Client: The target is a DUF1934 domain-containing protein from Oscillospiraceae: MNCLITIHDMHLTDGRPERSEMITNAYIEGSAGHYTVRYNEPSDEMKGCRTCISVTGGCCVEITREGAYNTVMKIEKGRRNICCYSTPVGNFMMGISGYMVASEFKAGRLIKLEFAYELDAEGTLLSKNRIRITAEKNIL

The starting nanobody, numbered sequentially along its chain, is: QLQLVESGGGLVQAGGSMRLSCAASGTFSFAVWGWHRQAPGKQRELVAKILRDIADADDSVKGRFTISRDNTKNTVYLQMNSLKVEDTAVYYCAATGTNGYGKTYWGQGTQVTVSS

Predicted structure:
Amino acid sequence: MNCLITIHDMHLTDGRPERSEMITNAYIEGSAGHYTVRYNEPSDEMKGCRTCISVTGGCCVEITREGAYNTVMKIEKGRRNICCYSTPVGNFMMGISGYMVASEFKAGRLIKLEFAYELDAEGTLLSKNRIRITAEKNIL
Amino acid sequence: QLQLVESGGGLVQAGGSMRLSCAASGTFSFAVWGWHRQAPGKQRELVAKILRDIADADDSVKGRFTISRDNTKNTVYLQMNSLKVEDTAVYYCAATGTNGYGKTYWGQGTQVTVSS
Repeated sequence: MNCLITIHDMHLTDGRPERSEMITNAYIEGSAGHYTVRYNEPSDEMKGCRTCISVTGGCCVEITREGAYNTVMKIEKGRRNICCYSTPVGNFMMGISGYMVASEFKAGRLIKLEFAYELDAEGTLLSKNRIRITAEKNIL
Repeated sequence: QLQLVESGGGLVQAGGSMRLSCAASGTFSFAVWGWHRQAPGKQRELVAKILRDIADADDSVKGRFTISRDNTKNTVYLQMNSLKVEDTAVYYCAATGTNGYGKTYWGQGTQVTVSS
């Protein structure tokens, strides 16, 4: 189903919060037990990258970015996973510790997905992050 | 409006040293920084990168170049020692966020010229 999604991002690095909002077209498929959100990255530096957010069991979020910069991030509540984080600056191995996943998927529609995680490098905190995604139908 | 501003470039004789600086304007904080360079007729290449306190340099400059970060400032440095003519290039500073959705920022570049 083609939707307009809004991604609210908040991250905290060295005690400094940054908030951003991105609105883009996305394709959403699946059910409350397993669904995906697919979109093209709209920013110039991520040009040609595609992102797939996969949500399983309402508690596990996997984010795959493919293109010039390839990343797989796995956010699981109460678990730490290793990620190769690919950026234009270089590739880095990071730990991802999930603290919250809240998924509201009803009647074949994504209402809200929210998740929070910390990134670390060899145990040293890099950032704390919170992501909220809401969806509305595209009107043609 | 965030800008990265490089400084410290110029002309230096082979065997010499030079320190580049890169400062971010505004209130944003970055955990990820890098220095890249582009020599005439060549592609831009990574020279050194730093993730918070974990620094690394490309094998071609390892032992000669050191990236460092001022923990109290939005500033990164590149200390270049034992400079060679082949180090002549435009050096670019870059910074990015670590949240998976952050932008990458590039400076305008500073020329480093190593004469024999």

Consultant: All structures and outcomes here are model predictions, untested by experiment.

Client: The first step makes L51H and R52Y in the binder's CDR2. L51 rests against target F92, A121 and L126, while R52 salt-bridges to target D14 and contacts L125 and L126. Is the variant predicted to bind more strongly or more weakly?

Consultant: More weakly, so the starting design remains the current lead. No reliable bound arrangement emerges, so contacts cannot explain why.

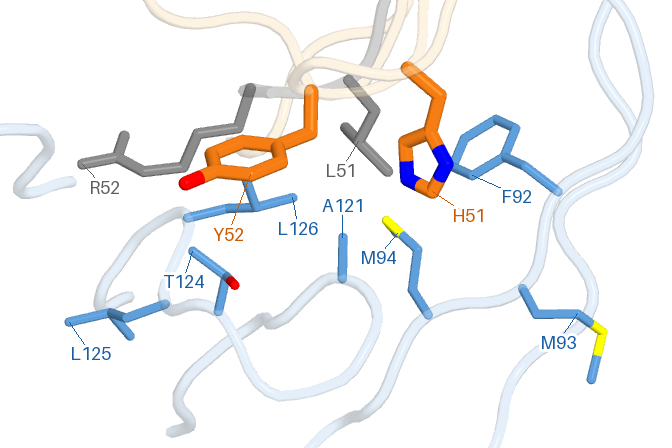
L51H and R52Y, with old side chains gray and new ones orange, near target F92, A121 and L126 in blue. These views use one predicted model apiece and draw its polar contacts as dashes; some don't hold up in repeat predictions, and the text doesn't count them.

Client: Next come T98I and Y101R in CDR3. T98 touches target M94 and hydrogen-bonds to S127; Y101 lies against target I131. Are they expected to enhance or reduce affinity?

Consultant: To enhance it greatly, and both are carried forward. I98 meets target M94 and L126, while R101 salt-bridges to target D9 and E41, despite the positive R65 nearby. Hydrophobic packing and charge pairing may both contribute.

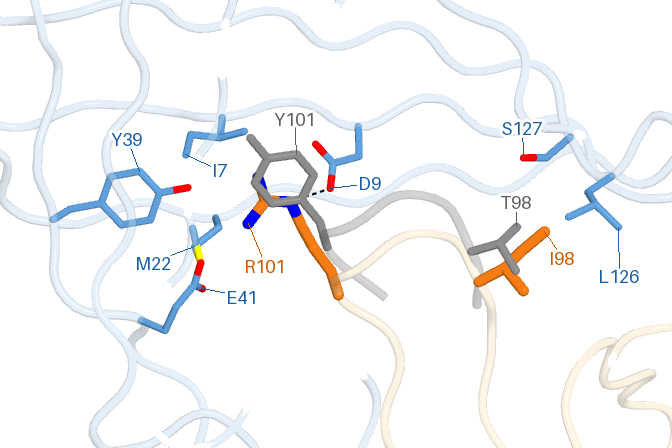
T98I and Y101R near target D9, E41, L126 and S127.

Client: Now F30K in CDR1, where F30 has no stable target contact, and G100N in CDR3, where the backbone hydrogen-bonds to target Y85. Do they cost us any binding?

Consultant: Yes, predicted binding falls, so neither is kept. K30 salt-bridges to target D14 and N100 bonds to target R65, but binder L51 loses target A121 and binder I98 loses target M94. That lost packing may outweigh the polar gains.

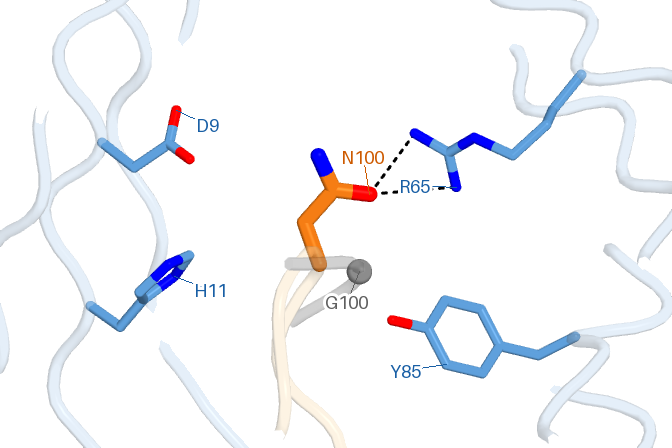
G100N near target D9, H11, R65 and Y85.

Client: Take K49Q and I54F in CDR2. K49 bonds to the backbone of target N91 and touches F92; I54 touches target A121 and E122. Would they be worth keeping?

Consultant: Not especially; predicted binding barely changes, and the current lead stays. Both replacements reproduce the old contacts, suggesting that these need neither lysine's charge nor isoleucine's exact shape.

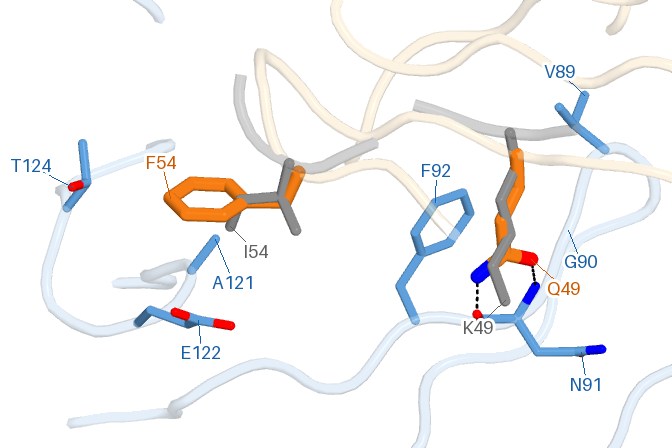
K49Q and I54F near target N91, F92, A121 and E122.

Client: This step combines T96V, N99G, G100N and G102F in CDR3. On the target, T96 touches T87 and V89, N99 contacts H11, T13 and S127, G100 bonds to Y85, and G102 grazes E45. Stronger or weaker than the current lead?

Consultant: Stronger, as modelled, and all four are adopted. F102 nestles among target E45, M46, Y69, Y85, T87 and P88, and V96 keeps threonine's partners. G99 now makes the backbone bond to target Y85, while N100's backbone bonds to target R65 and Y117. Filling the partly aromatic site around F102 plausibly helps, though no edit is isolated.

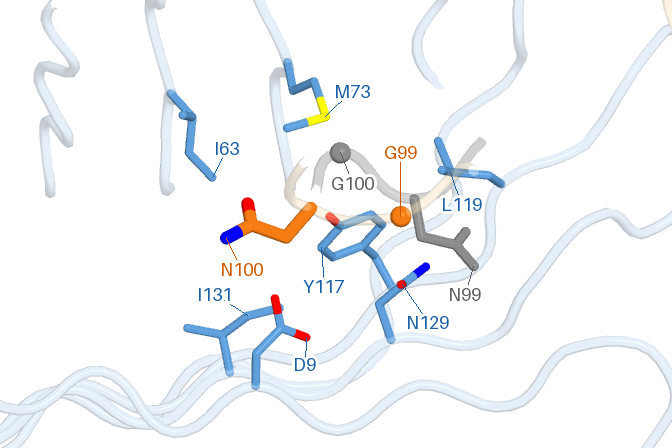
N99G and G100N near target Y117, N129 and I131, with the old binder overlaid on the new pose.

Client: What about I54P and R101N? I54 touches target E122; R101 salt-bridges to target D9 and lies against M22 and M46. Enhancing or reducing?

Consultant: Expected to be sharply reducing, so both are dropped. P54 has no lasting contact, and N101 only brushes target M46 and R65. Asparagine probably lacks the reach and charge for this site, and proline may also distort CDR2.

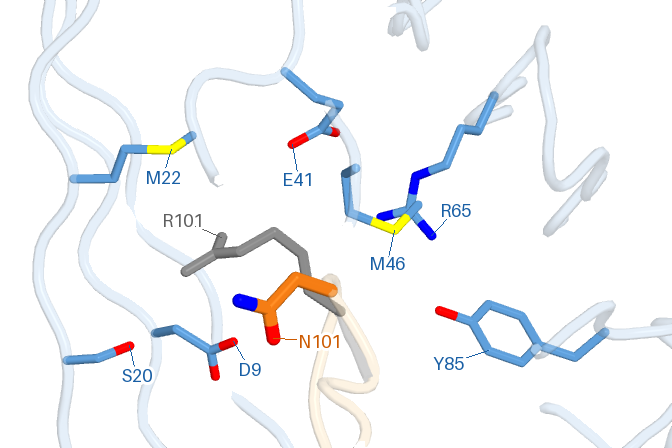
R101N near target D9, M22, E41 and M46.

Client: Then V32A in CDR1 and G97R in CDR3. V32 touches target F92, and G97 has no consistent partner. Is there a cost in binding?

Consultant: No, predicted binding improves, and both join the current lead. A32 still reaches target F92, while R97 lies against target H11 and salt-bridges to E18. The added charge pair is a plausible reason, although the smaller A32 may also let its neighbors settle closer.

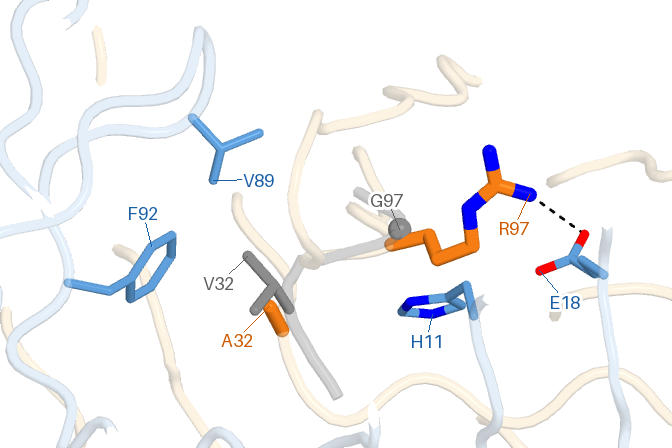
V32A and G97R near target H11, E18, V89 and F92.

Client: Consider G34M in CDR1 with I98Q. G34 grazes target V89; I98 sits against target Y85, T87, F92 and M94. Are these worth adopting?

Consultant: No, predicted binding declines steeply. M34 reaches target V89 and F92, but Q98 trades its hydrophobic partners for target T13 and the L126 backbone. A polar amide probably suits that patch poorly, and methionine may crowd binder H36 and K49, which both lose contacts.

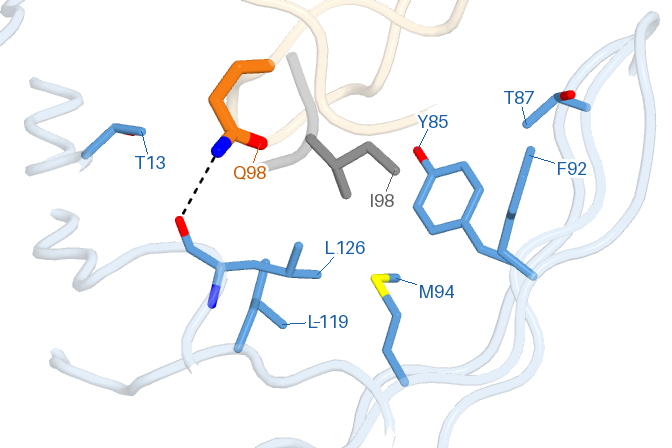
I98Q near target T13, Y85, F92 and M94.

Client: Next are T27D and F28E in CDR1, I54R, and A94W in CDR3. T27 and F28 contact target R16, I54 touches target E122, and A94 skims target V89. Is this a stronger or weaker binder?

Consultant: Weaker, by prediction, so it is set aside. D27 salt-bridges to target R16, but E28 sits near the likewise negative target E18, and R54 hardly reaches E122. W94 meets target V89 and F92, while binder V96 loses its packing. Repulsion and crowding could both matter.

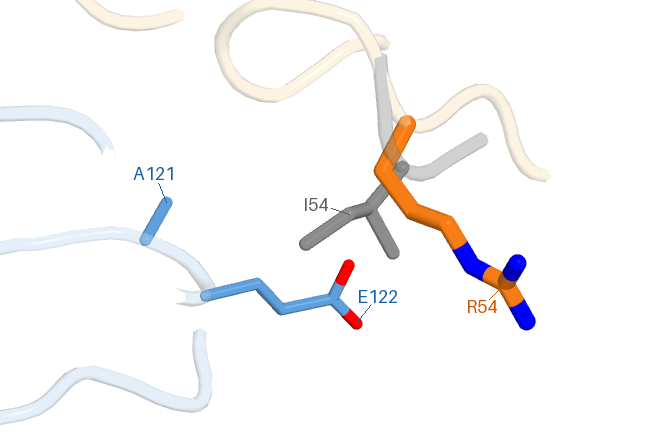
I54R near target A121 and E122.

Client: And G34A with I98A? Again, G34 grazes target V89 and I98 contacts target Y85, T87, F92 and M94. Should affinity rise or fall?

Consultant: It is expected to fall a long way, leaving the current lead in place. A34 touches target V89, but A98 merely brushes target S127. Alanine seems too small to cover the hydrophobic patch, though the edit at 34 may share the blame.

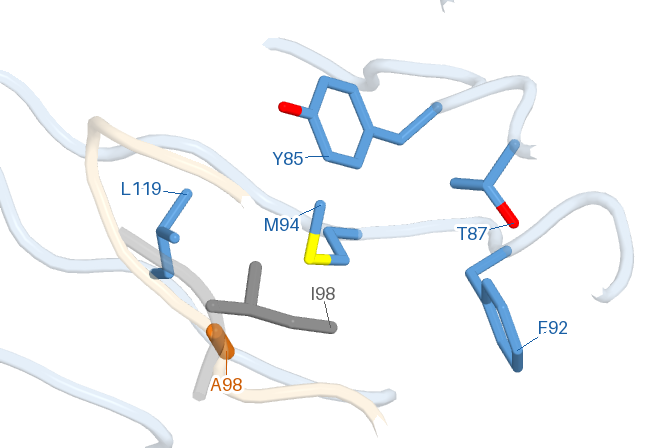
I98A near target Y85, T87, F92 and M94.

Client: In CDR2 we have I50Y and R52Y. I50 skims target F92; R52 now lies along target A121, T124 and L126. Do these cost anything?

Consultant: Yes, some predicted binding is lost, so neither stays. Y50 gains no real contact, and Y52 retains only target T124. Arginine's flexible chain may follow this surface better than a rigid ring.

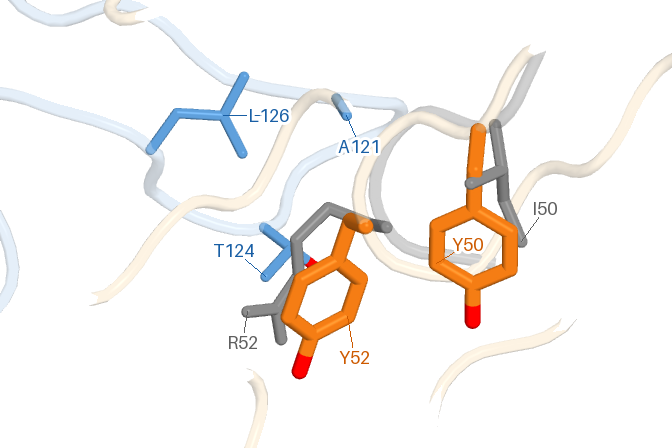
I50Y and R52Y near target A121, T124 and L126.

Client: Another step combines F28R, R52D, G99D and, in CDR3, T104N. On the target, F28 touches R16, R52 touches A121, T124 and L126, G99 bonds to Y85, and T104 bonds to E45. Worth keeping?

Consultant: No, modelled binding declines. R28 salt-bridges to target E18 and D99 keeps the backbone bond, but D52 holds only target T124, and N104 exchanges the E45 bonds for contact with target P88. Those losses may outweigh the gains.

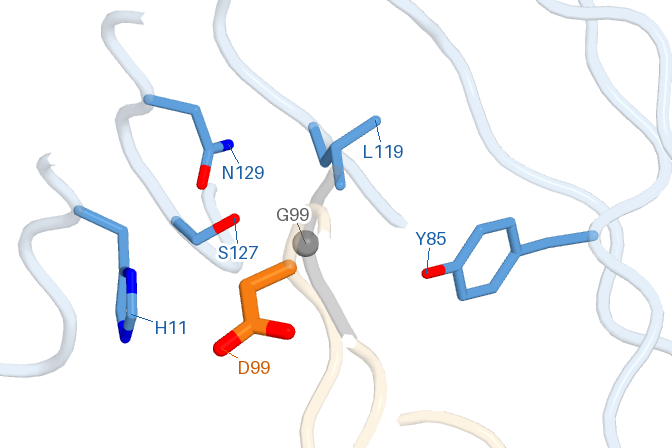
G99D near target H11, Y85 and S127.

Client: Now R101S and F102I. R101 contacts target M22, E41, S43 and M46; F102 occupies the site lined by target E45, M46, Y69, Y85, T87 and P88. Stronger or weaker?

Consultant: Predicted to be far weaker, so both are rejected. S101 makes only a backbone bond to target Y85, and I102 keeps just M46, Y69 and Y85. Losing both the salt bridge to target E41 and the ring's broad coverage probably explains it.

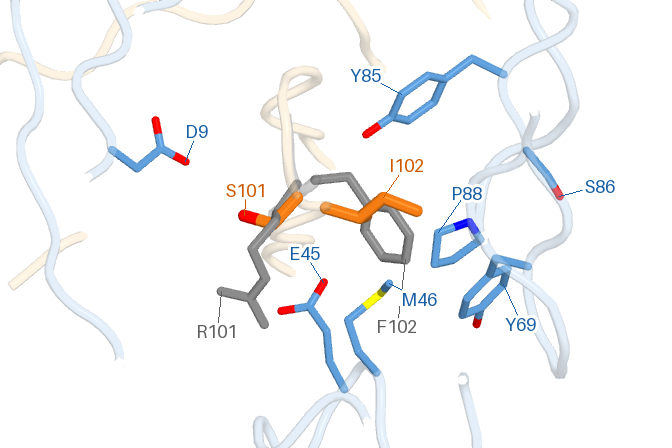
R101S and F102I near target E45, M46, Y69 and Y85.

Client: How about L51Y and N100Y? L51 touches target F92, M94, A121 and L126; N100 bonds through its backbone to target R65 and Y117 and touches I131. Enhancing or reducing?

Consultant: Expected to be strongly reducing, so the current lead holds. Y100 adds contacts with target I7, Y39, I63 and F115, while Y51 bonds to the backbone of target M93 but loses M94 and L126. The contacts don't readily explain so large a drop; the bulkier rings may fit with strain.

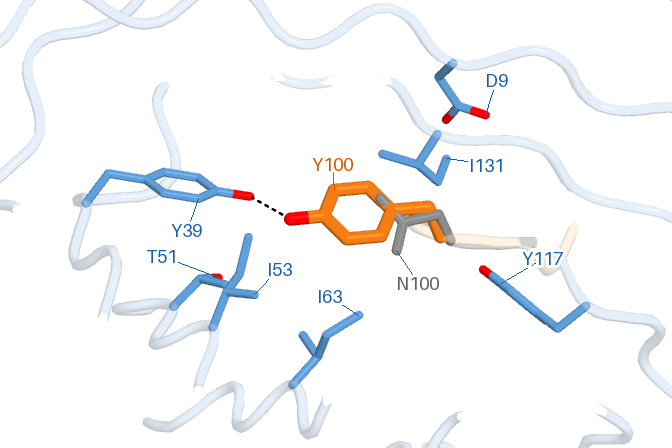
N100Y near target Y39, I63, Y117 and I131.

Client: Take G34F with K103F in CDR3. G34 lightly contacts target V89, as K103 does target E45. Do they cost us binding?

Consultant: Yes, a great deal in the prediction, and neither is retained. F34 meets target V89, G90 and F92, and F103 meets target E45 and M46, yet binder V96 loses target T87 and V89. Bulk at 34 may displace existing packing.

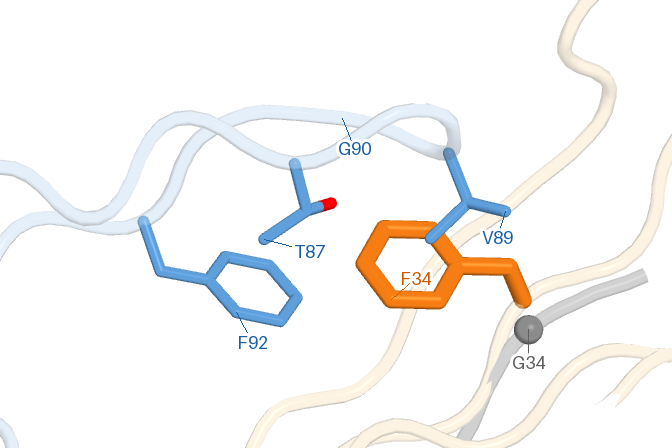
G34F near target T87, V89, G90 and F92.

Client: Which design comes out best overall?

Consultant: The one carrying V32A, T96V, G97R, T98I, N99G, G100N, Y101R and G102F. It is predicted to bind far better than the start, with a confidently modelled interface: QLQLVESGGGLVQAGGSMRLSCAASGTFSFAAWGWHRQAPGKQRELVAKILRDIADADDSVKGRFTISRDNTKNTVYLQMNSLKVEDTAVYYCAAVRIGNRFKTYWGQGTQVTVSS

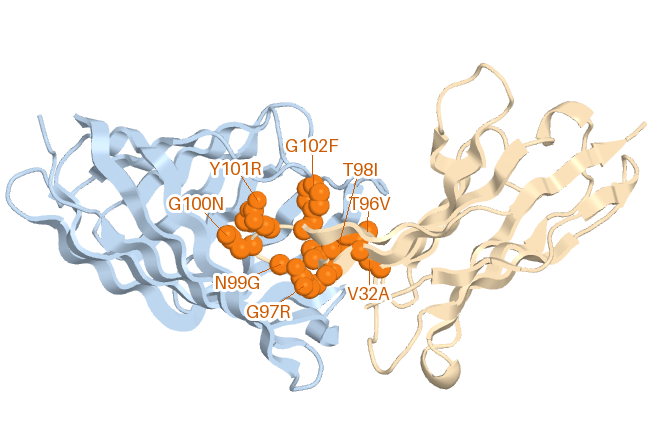
The final complex, with the target pale blue, the binder pale orange and side chains that differ from the start as orange spheres.

Client: So what does this target want from a binder?

Consultant: The predictions favor a CDR3 that combines hydrophobic packing with matched charges. Binder V96, I98 and aromatic F102 cover the target's surface from Y85 to M94, while R97 and R101 pair with target E18 and E41. Binder G99 and N100 supply backbone hydrogen bonds, and T104 bonds to target E45. In CDR2, aliphatic L51 and long, flexible R52 cover target A121 and L126.

They disfavor a small or polar residue at binder position 98, a short neutral one at 101, replacing L51 or R52, and anything larger than glycine at 34. Because edits always come in groups, each preference is an inference, but added bulk repeatedly fares poorly when established packing is lost.